Designing a nanobody against anti-sigma F factor

The target is anti-sigma F factor from Protochlamydia, possibly a single domain of it: MHKKTFSASLASLHGMLEFIQAYGQKKSIDTFVLNKIILAAEEALVNIIHYGYPEKNGTIEITCEEPGRKPGIRILIKDQGIPFNPVEKAPSGKDYNPEELKVGGYGIYIFVGIMDRVEYRRRDEGNILSLIKYL

The starting nanobody, numbered sequentially rather than by an antibody scheme: QVQLVESGGGLVQAGGSLRLSCAASGFDSDVWRMEWYRQAPGKEREGVALIGHSGHGTRYADSVKGRFTISRDNAKNTVYLQMNSLKPEDTAVYYCNVILLSDDEPPEGYWGQGTQVTVSA

Backbone model:
Amino acid sequence: MHKKTFSASLASLHGMLEFIQAYGQKKSIDTFVLNKIILAAEEALVNIIHYGYPEKNGTIEITCEEPGRKPGIRILIKDQGIPFNPVEKAPSGKDYNPEELKVGGYGIYIFVGIMDRVEYRRRDEGNILSLIKYL
Amino acid sequence: QVQLVESGGGLVQAGGSLRLSCAASGFDSDVWRMEWYRQAPGKEREGVALIGHSGHGTRYADSVKGRFTISRDNAKNTVYLQMNSLKPEDTAVYYCNVILLSDDEPPEGYWGQGTQVTVSA
């Protein structure tokens, strides 16, 4: 099973990231690459928890899968929070260079520069964020 | 008030090792991200390594990959930098930077005073 549901809370964050990490390890993703994917997922999840659930109430469903015919990982993050598109809040993605560590960085928007595709949809009273990294 | 205390710097010969520590205190928020930066004389401050809230996600500068390891102890709000195979080029003041979760704005880093690392040939 590559799908799991968690409370939408920082207390559950460690479990969410371990779930993604376990999938990446089973897929034999290089450790340095996987650690960057985990950093991107963490940033997205903290965003969703912090801004998407002002009432501190709800769940997040995480699905890890192959991104169709190309080798890689797709991370689908579904929540039932208020409308919140973290991609719109990010600085322009081309301002972030994932190979450089800069003073001040981009704060909570690192995931836009690490992942190859980041997509957001609002469907069925919930949010769906898709993070794709090709290998 | 947020306080960051770096320790573990010093003088070491090339090929040697040092372990830096940075303990963070004086806040009610969760620590989101902890980072190490360095500044050599006459150069701009540059990022060395960073580690996410959980301790799972990490990034390293290309110049230190494979030699330096970042880790954190969330119970102590402390970040570590294990520096192995040190080179004279690693000589710098090393700064800890801690990013806290904020209610109202993009998070900003809080900086320590720095700890000197000197690597002799």

All structures and binding effects here are computed rather than measured, and may be mistaken.

1. What happens when the nanobody's CDR2 loop takes Gly52→Lys and His53→Asn? The pair is predicted to be harmful, so the starting design remains the parent, the best design so far. In the parent, Gly52 grazes the target's Leu39 and Glu42, while His53 rests on target Leu13 and hydrogen-bonds through its backbone to Glu42. The variant has no reliable pose, and neither swap can be singled out.

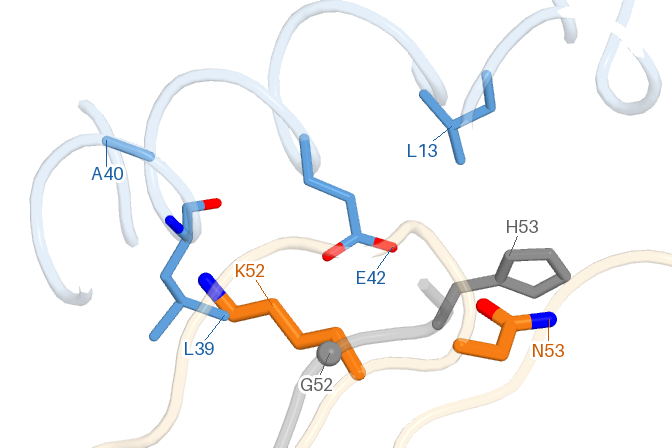
Gly52→Lys and His53→Asn laid onto the parent's pose near target Leu13, Leu39 and Glu42, with old side chains gray, new ones orange and target residues blue. Only one of the repeated predictions is pictured each time, with dashes for its possible hydrogen bonds; the text goes by what most predictions agree on, which may be fewer bonds.

2. How do Val48→Trp, Gly52→Val, Leu101→Trp and Asp103→Thr fare together? This variant is predicted to bind more weakly and is dropped. Among the nanobody residues replaced, only Leu101 packs firmly, against target Leu10. The added bulk may be hard to accommodate, but the pose is too uncertain to show where.

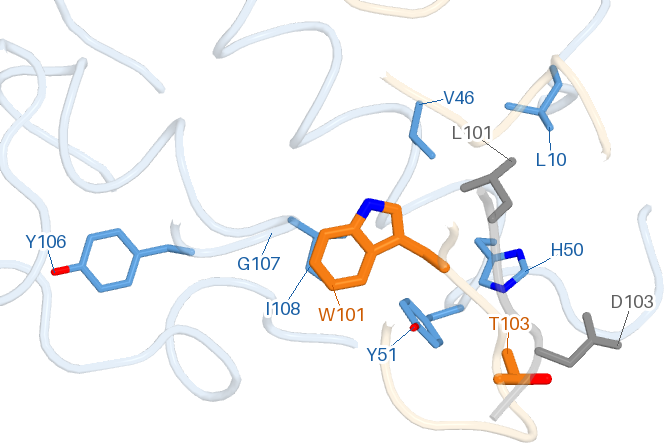
Leu101→Trp and Asp103→Thr laid onto the parent's pose near target Leu10, Val46 and His50.

3. What does Gly52→Gln do alone? It is predicted to be harmful, and the parent stays. No dependable pose emerges. Glycine has no side chain and permits unusual backbone angles, so its light touch on target Leu39 and Glu42 may reflect a tight space or a demanding turn.

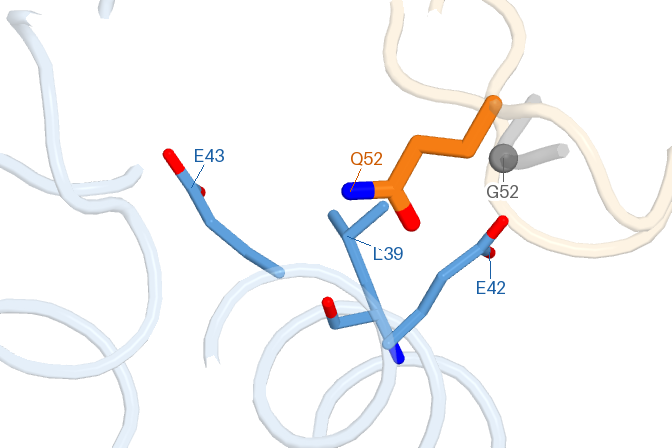
Gly52→Gln with target Leu39, Glu42 and Glu43.

4. What about Val48→Ala, Ala49→His, Gly52→Tyr and Asp103→Arg? Weaker binding is predicted, so none is kept. The nanobody's framework residues 48 and 49 only brush target Leu101 in the parent, and the variant cannot be placed with confidence. Losing Gly52 could be enough to explain this, though the other swaps may contribute.

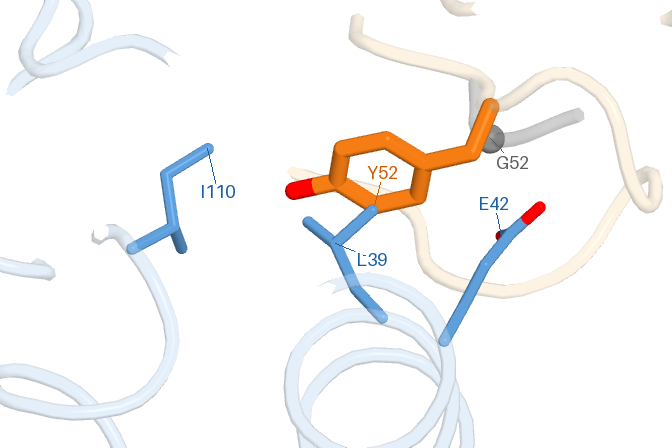
Gly52→Tyr laid onto the parent's pose near target Leu39, Glu42 and Ile110.

5. What follows from Ser54→Thr in CDR2? The variant is predicted to bind more tightly and becomes the parent. Threonine keeps serine's backbone hydrogen bond to target Glu42 and adds packing against Leu13, His14 and Leu17. Its extra methyl group probably fills some space against this largely hydrophobic helix face.

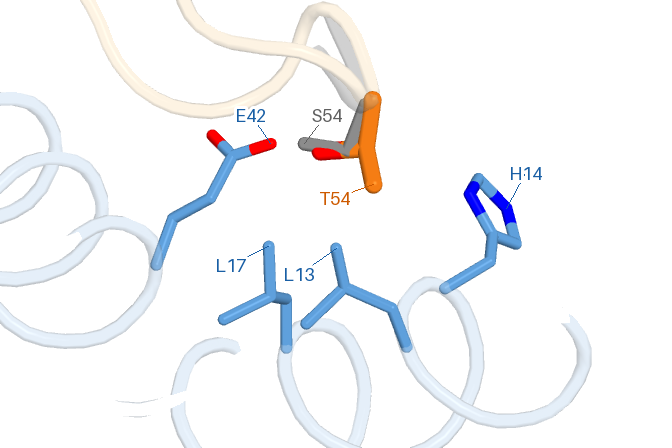
Ser54→Thr with target Leu13, His14, Leu17 and Glu42.

6. How does this parent respond to Asp30→Tyr, Gly47→Ile, Gly52→Tyr and Thr54→Gln? The set is predicted to be very harmful and is discarded. It replaces both the nanobody's Gly52 and the threonine lying against target Leu13 and Leu17. Either could matter, but no trustworthy pose is available to apportion the damage.

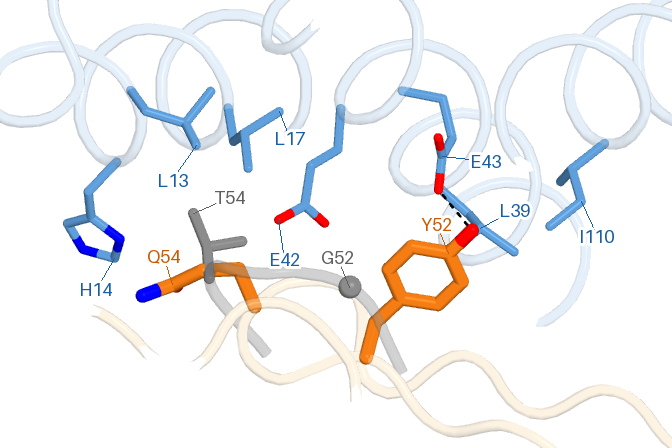
Gly52→Tyr and Thr54→Gln with target Leu13, Leu17, Leu39 and Glu42.

7. What comes of Gly52→Ser with Thr54→Leu? Binding is predicted to be much weaker, and the parent stands. The pose is again uncertain. Leucine is hydrophobic, like target Leu13 and Leu17, but it is longer than threonine and has no hydroxyl. Even serine may be too much at nanobody position 52, although the effects cannot be separated.

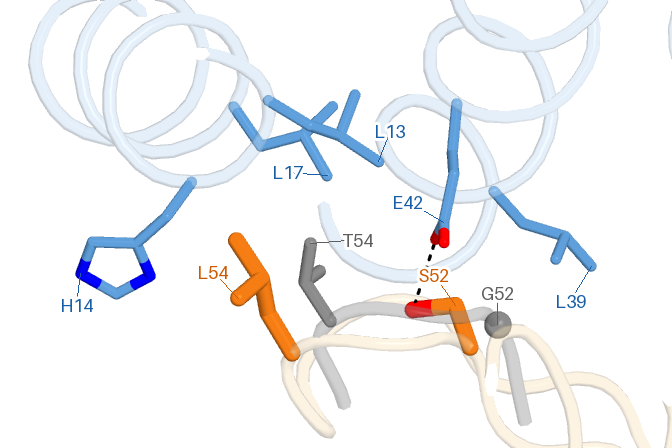
Thr54→Leu and Gly52→Ser with target Leu13, Leu17, Leu39 and Glu42.

8. What is the effect of Thr54→Gly alone? It is predicted to be very harmful, so threonine stays. Glycine has no side chain to set against target Leu13, His14 and Leu17, and the variant finds no convincing pose. Since the original serine supports one, a small hydroxyl-bearing side chain may help seat the loop.

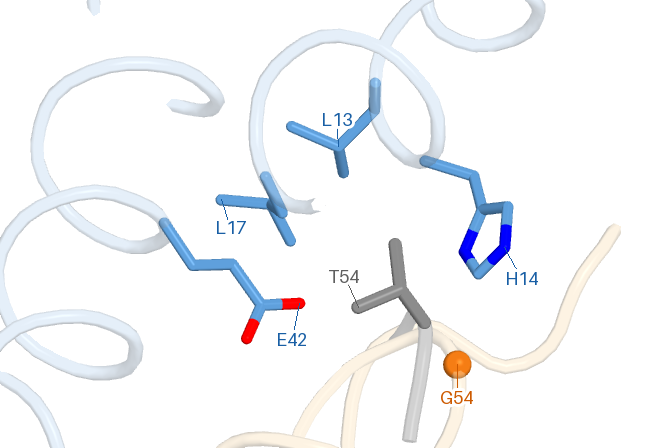
Thr54→Gly with target Leu13, His14, Leu17 and Glu42.

9. What happens in CDR3 with Ser102→Tyr and Asp104→Tyr? This design is predicted to bind far more tightly and takes over as parent. Neither old residue holds a steady contact in the preceding parent. Now Tyr102 packs against target Val46 and His50, its backbone hydrogen-bonding to Tyr51, while Tyr104 hydrogen-bonds to target Asn47 and leans on Ile108. The rings appear to cover underused surface, outweighing contacts lost by the nanobody's Trp32 and Leu101.

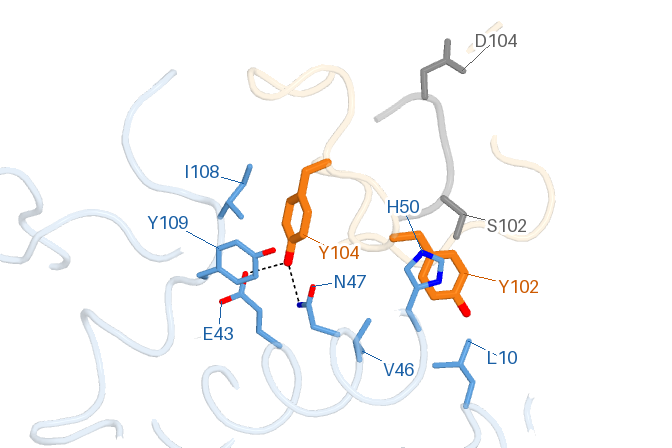
Ser102→Tyr and Asp104→Tyr near target Val46, Asn47, His50 and Ile108, with the old binder laid onto the new pose.

10. Where do His53→Leu, Thr54→Tyr, Tyr102→Ser and Tyr104→Asp lead? Together they are predicted to be very harmful and are not retained. The pose shifts, and the CDR3 rings' packing is gone. Leu53 gains contact with target Leu13, but Tyr54 reaches only His14, giving up threonine's hydrogen bonds to Glu42. The nanobody's Arg33 also loses its salt bridge to target Glu43, so several losses probably add up.

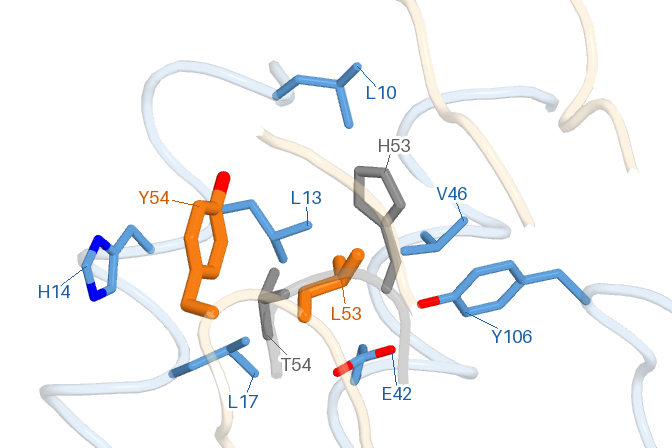
Thr54→Tyr and His53→Leu with target Leu13, His14, Leu17 and Glu42.

11. How do Leu50→Tyr, Gly55→Tyr, Asp103→Arg and Tyr104→Glu perform? The prediction is much weaker binding, leaving the parent in place. The swaps enlarge nanobody residues beside target Leu39 and Glu42, and trade the ring on target Ile108 for a charge. Crowding and lost packing are both plausible, but the modelled pose is too unsure to tell.

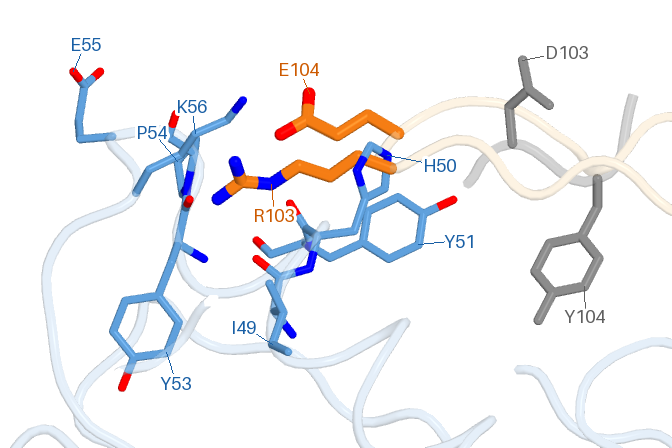
Tyr104→Glu and Asp103→Arg laid onto the parent's pose near target His50, Tyr51 and Tyr53.

12. What results from Leu50→Val, Ile99→His, Leu100→Pro and Asp103→Leu? The combination is predicted to be helpful, and all four pass into the new parent. Where Asp103 merely skims target Tyr51, Leu103 packs against Asn47, Pro86, Tyr109 and Phe111 and makes a backbone hydrogen bond to Asn47. That mostly nonpolar patch should suit leucine better than a carboxylate. Val50 keeps target Leu39 and adds Tyr106, while His99 and Pro100 make little or no contact. The nanobody's Tyr104 trades its bond to target Asn47 for contact with Tyr51. No swap is tested alone, so the credit stays shared.

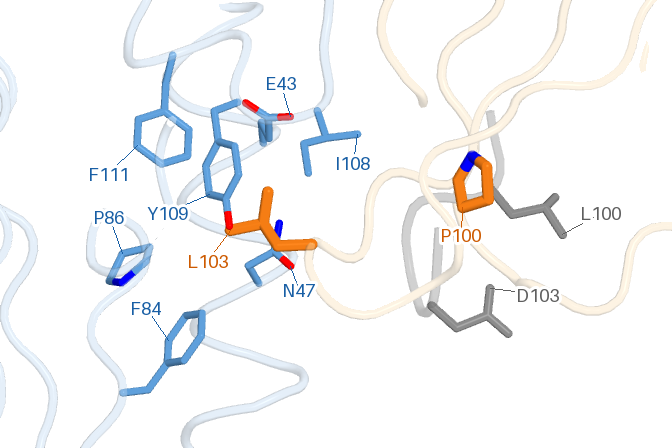
Asp103→Leu and Leu100→Pro near target Asn47, Pro86, Tyr109 and Phe111, with the old binder laid onto the new pose.

13. What do Asp30→Tyr in CDR1 and Gly52→Tyr in CDR2 bring? The pair is predicted to bind much more weakly and is set aside. Both rings find partners, Tyr30 on target Leu10 and Leu13 and Tyr52 on target Leu39. Yet the nanobody's Val50 loses Leu39, its His53 loses the backbone bond to Glu42, and its Arg33 loses the salt bridge to Glu43. The new packing seems to displace more valuable interactions.

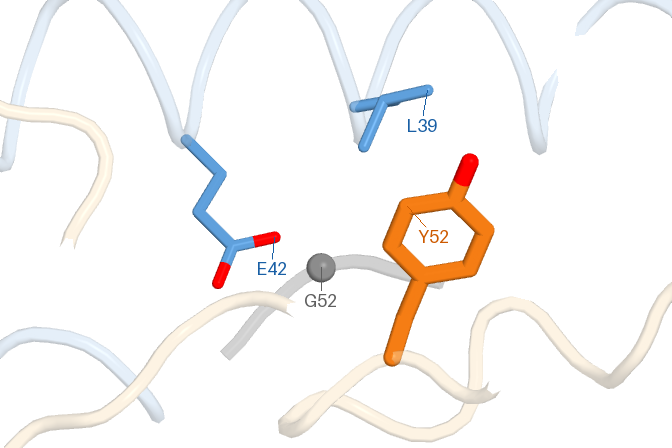
Gly52→Tyr with target Leu39 and Glu42.

14. What about Gly47→Asn, His53→Leu, Tyr102→Thr and Leu103→Tyr? They are predicted to be harmful, and the parent is unchanged. Leu53 preserves the backbone bond to target Glu42, but Asn47 of the nanobody loses glycine's backbone bond to target Leu101. Thr102 gives up the ring's packing, and Tyr103 lies on target Tyr51 and Phe84 instead of leucine's patch. Any of these changes could contribute.

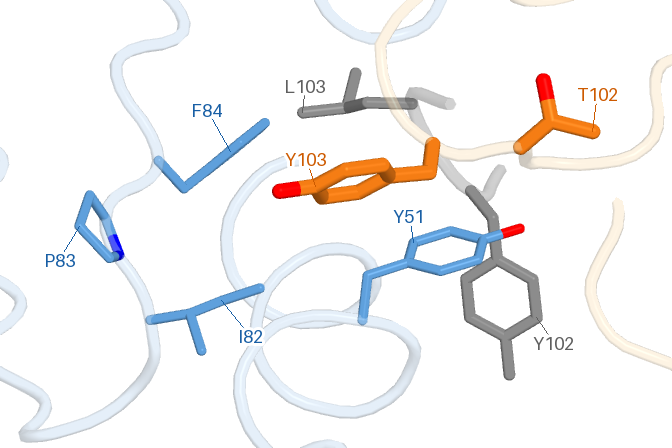
Leu103→Tyr and Tyr102→Thr near target Tyr51 and Phe84, with the old binder laid onto the new pose.

15. How does the design take Leu101→Val and Tyr102→Phe? The pair is predicted to be harmless but offers no clear gain, so the parent stays. Phe102 packs on target Val46, His50 and Tyr51 just as tyrosine does, suggesting that the hydroxyl is dispensable. Val101 loses target Val46 but keeps Glu43 and the backbone bond to Asn47, while the nanobody's Val31 picks up Val46.

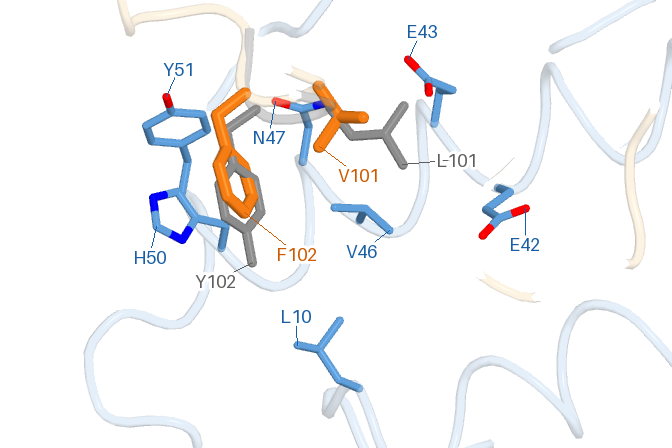
Tyr102→Phe and Leu101→Val with target Glu43, Val46, His50 and Tyr51.

16. What does Tyr102→His do by itself? Weaker binding is predicted, and tyrosine is retained. Histidine's smaller, more polar ring only grazes target Tyr51. The nanobody's Leu101 also loses target Glu43 and Asn47, and its Arg33 loses a hydrogen bond to the backbone of target Gly107. The larger ring may therefore brace other contacts besides its own.

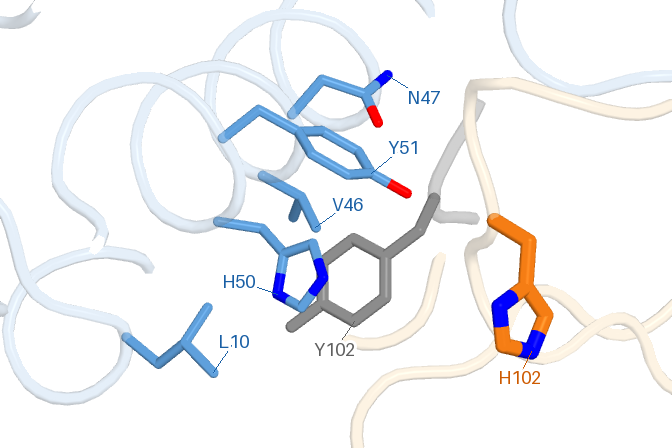
Tyr102→His with target Val46, His50 and Tyr51.

17. And what does Tyr102→Ser do by itself? This swap is predicted to be harmful, so the parent holds. Serine scarcely reaches target His50, the pose shifts, and the nanobody's Arg33 and Leu101 lose the same contacts as in trial 16. Together with the phenylalanine and histidine results, this points to a need for a large, mostly nonpolar ring.

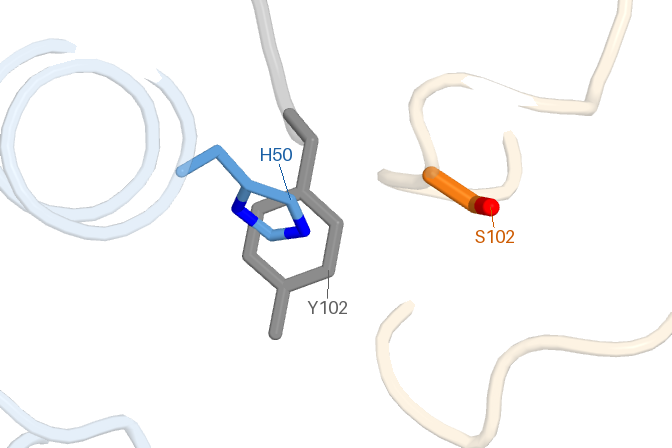
Tyr102→Ser near target His50, with the old binder laid onto the new pose.

The best design overall comes from trial 12 and carries Leu50→Val, Ser54→Thr, Ile99→His, Leu100→Pro, Ser102→Tyr, Asp103→Leu and Asp104→Tyr. Its interface is modelled with confidence, and it is predicted to bind far more tightly than the starting nanobody.

Its sequence is: QVQLVESGGGLVQAGGSLRLSCAASGFDSDVWRMEWYRQAPGKEREGVAVIGHTGHGTRYADSVKGRFTISRDNAKNTVYLQMNSLKPEDTAVYYCNVHPLYLYEPPEGYWGQGTQVTVSA

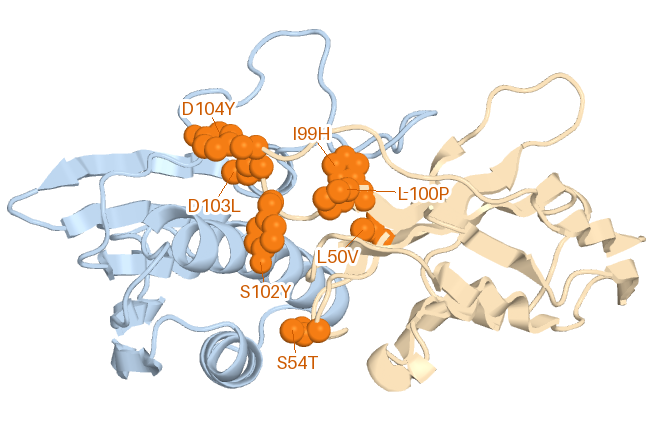
The whole final complex, with the target pale blue, the binder pale orange and side chains that differ from the start as orange spheres.

For this target, the predictions favor a compact CDR2 paired with a hydrophobic, aromatic CDR3. In CDR2, they favor glycine at 52 and threonine at 54, which packs on target Leu13 and Leu17 and hydrogen-bonds to Glu42. In CDR3, they favor tyrosine or phenylalanine at 102 against target Val46, His50 and Tyr51. Leucine at 103, by target Pro86, Tyr109 and Phe111, and tyrosine at 104, by target Tyr51, Phe84 and Lys89, also appear suitable, though each arrives with other swaps. The nanobody's Arg33 salt bridge to target Glu43 and the backbone bonds from its positions 47, 53, 101 and 103 look worth preserving.

The predictions argue against replacing the nanobody's Gly52, against removing the side chain at 54, and against a small or more polar residue at 102. Larger residues at 54 also fare poorly, though only in combinations. Added bulk is best avoided wherever it costs the existing bonds to target Glu42 and Glu43.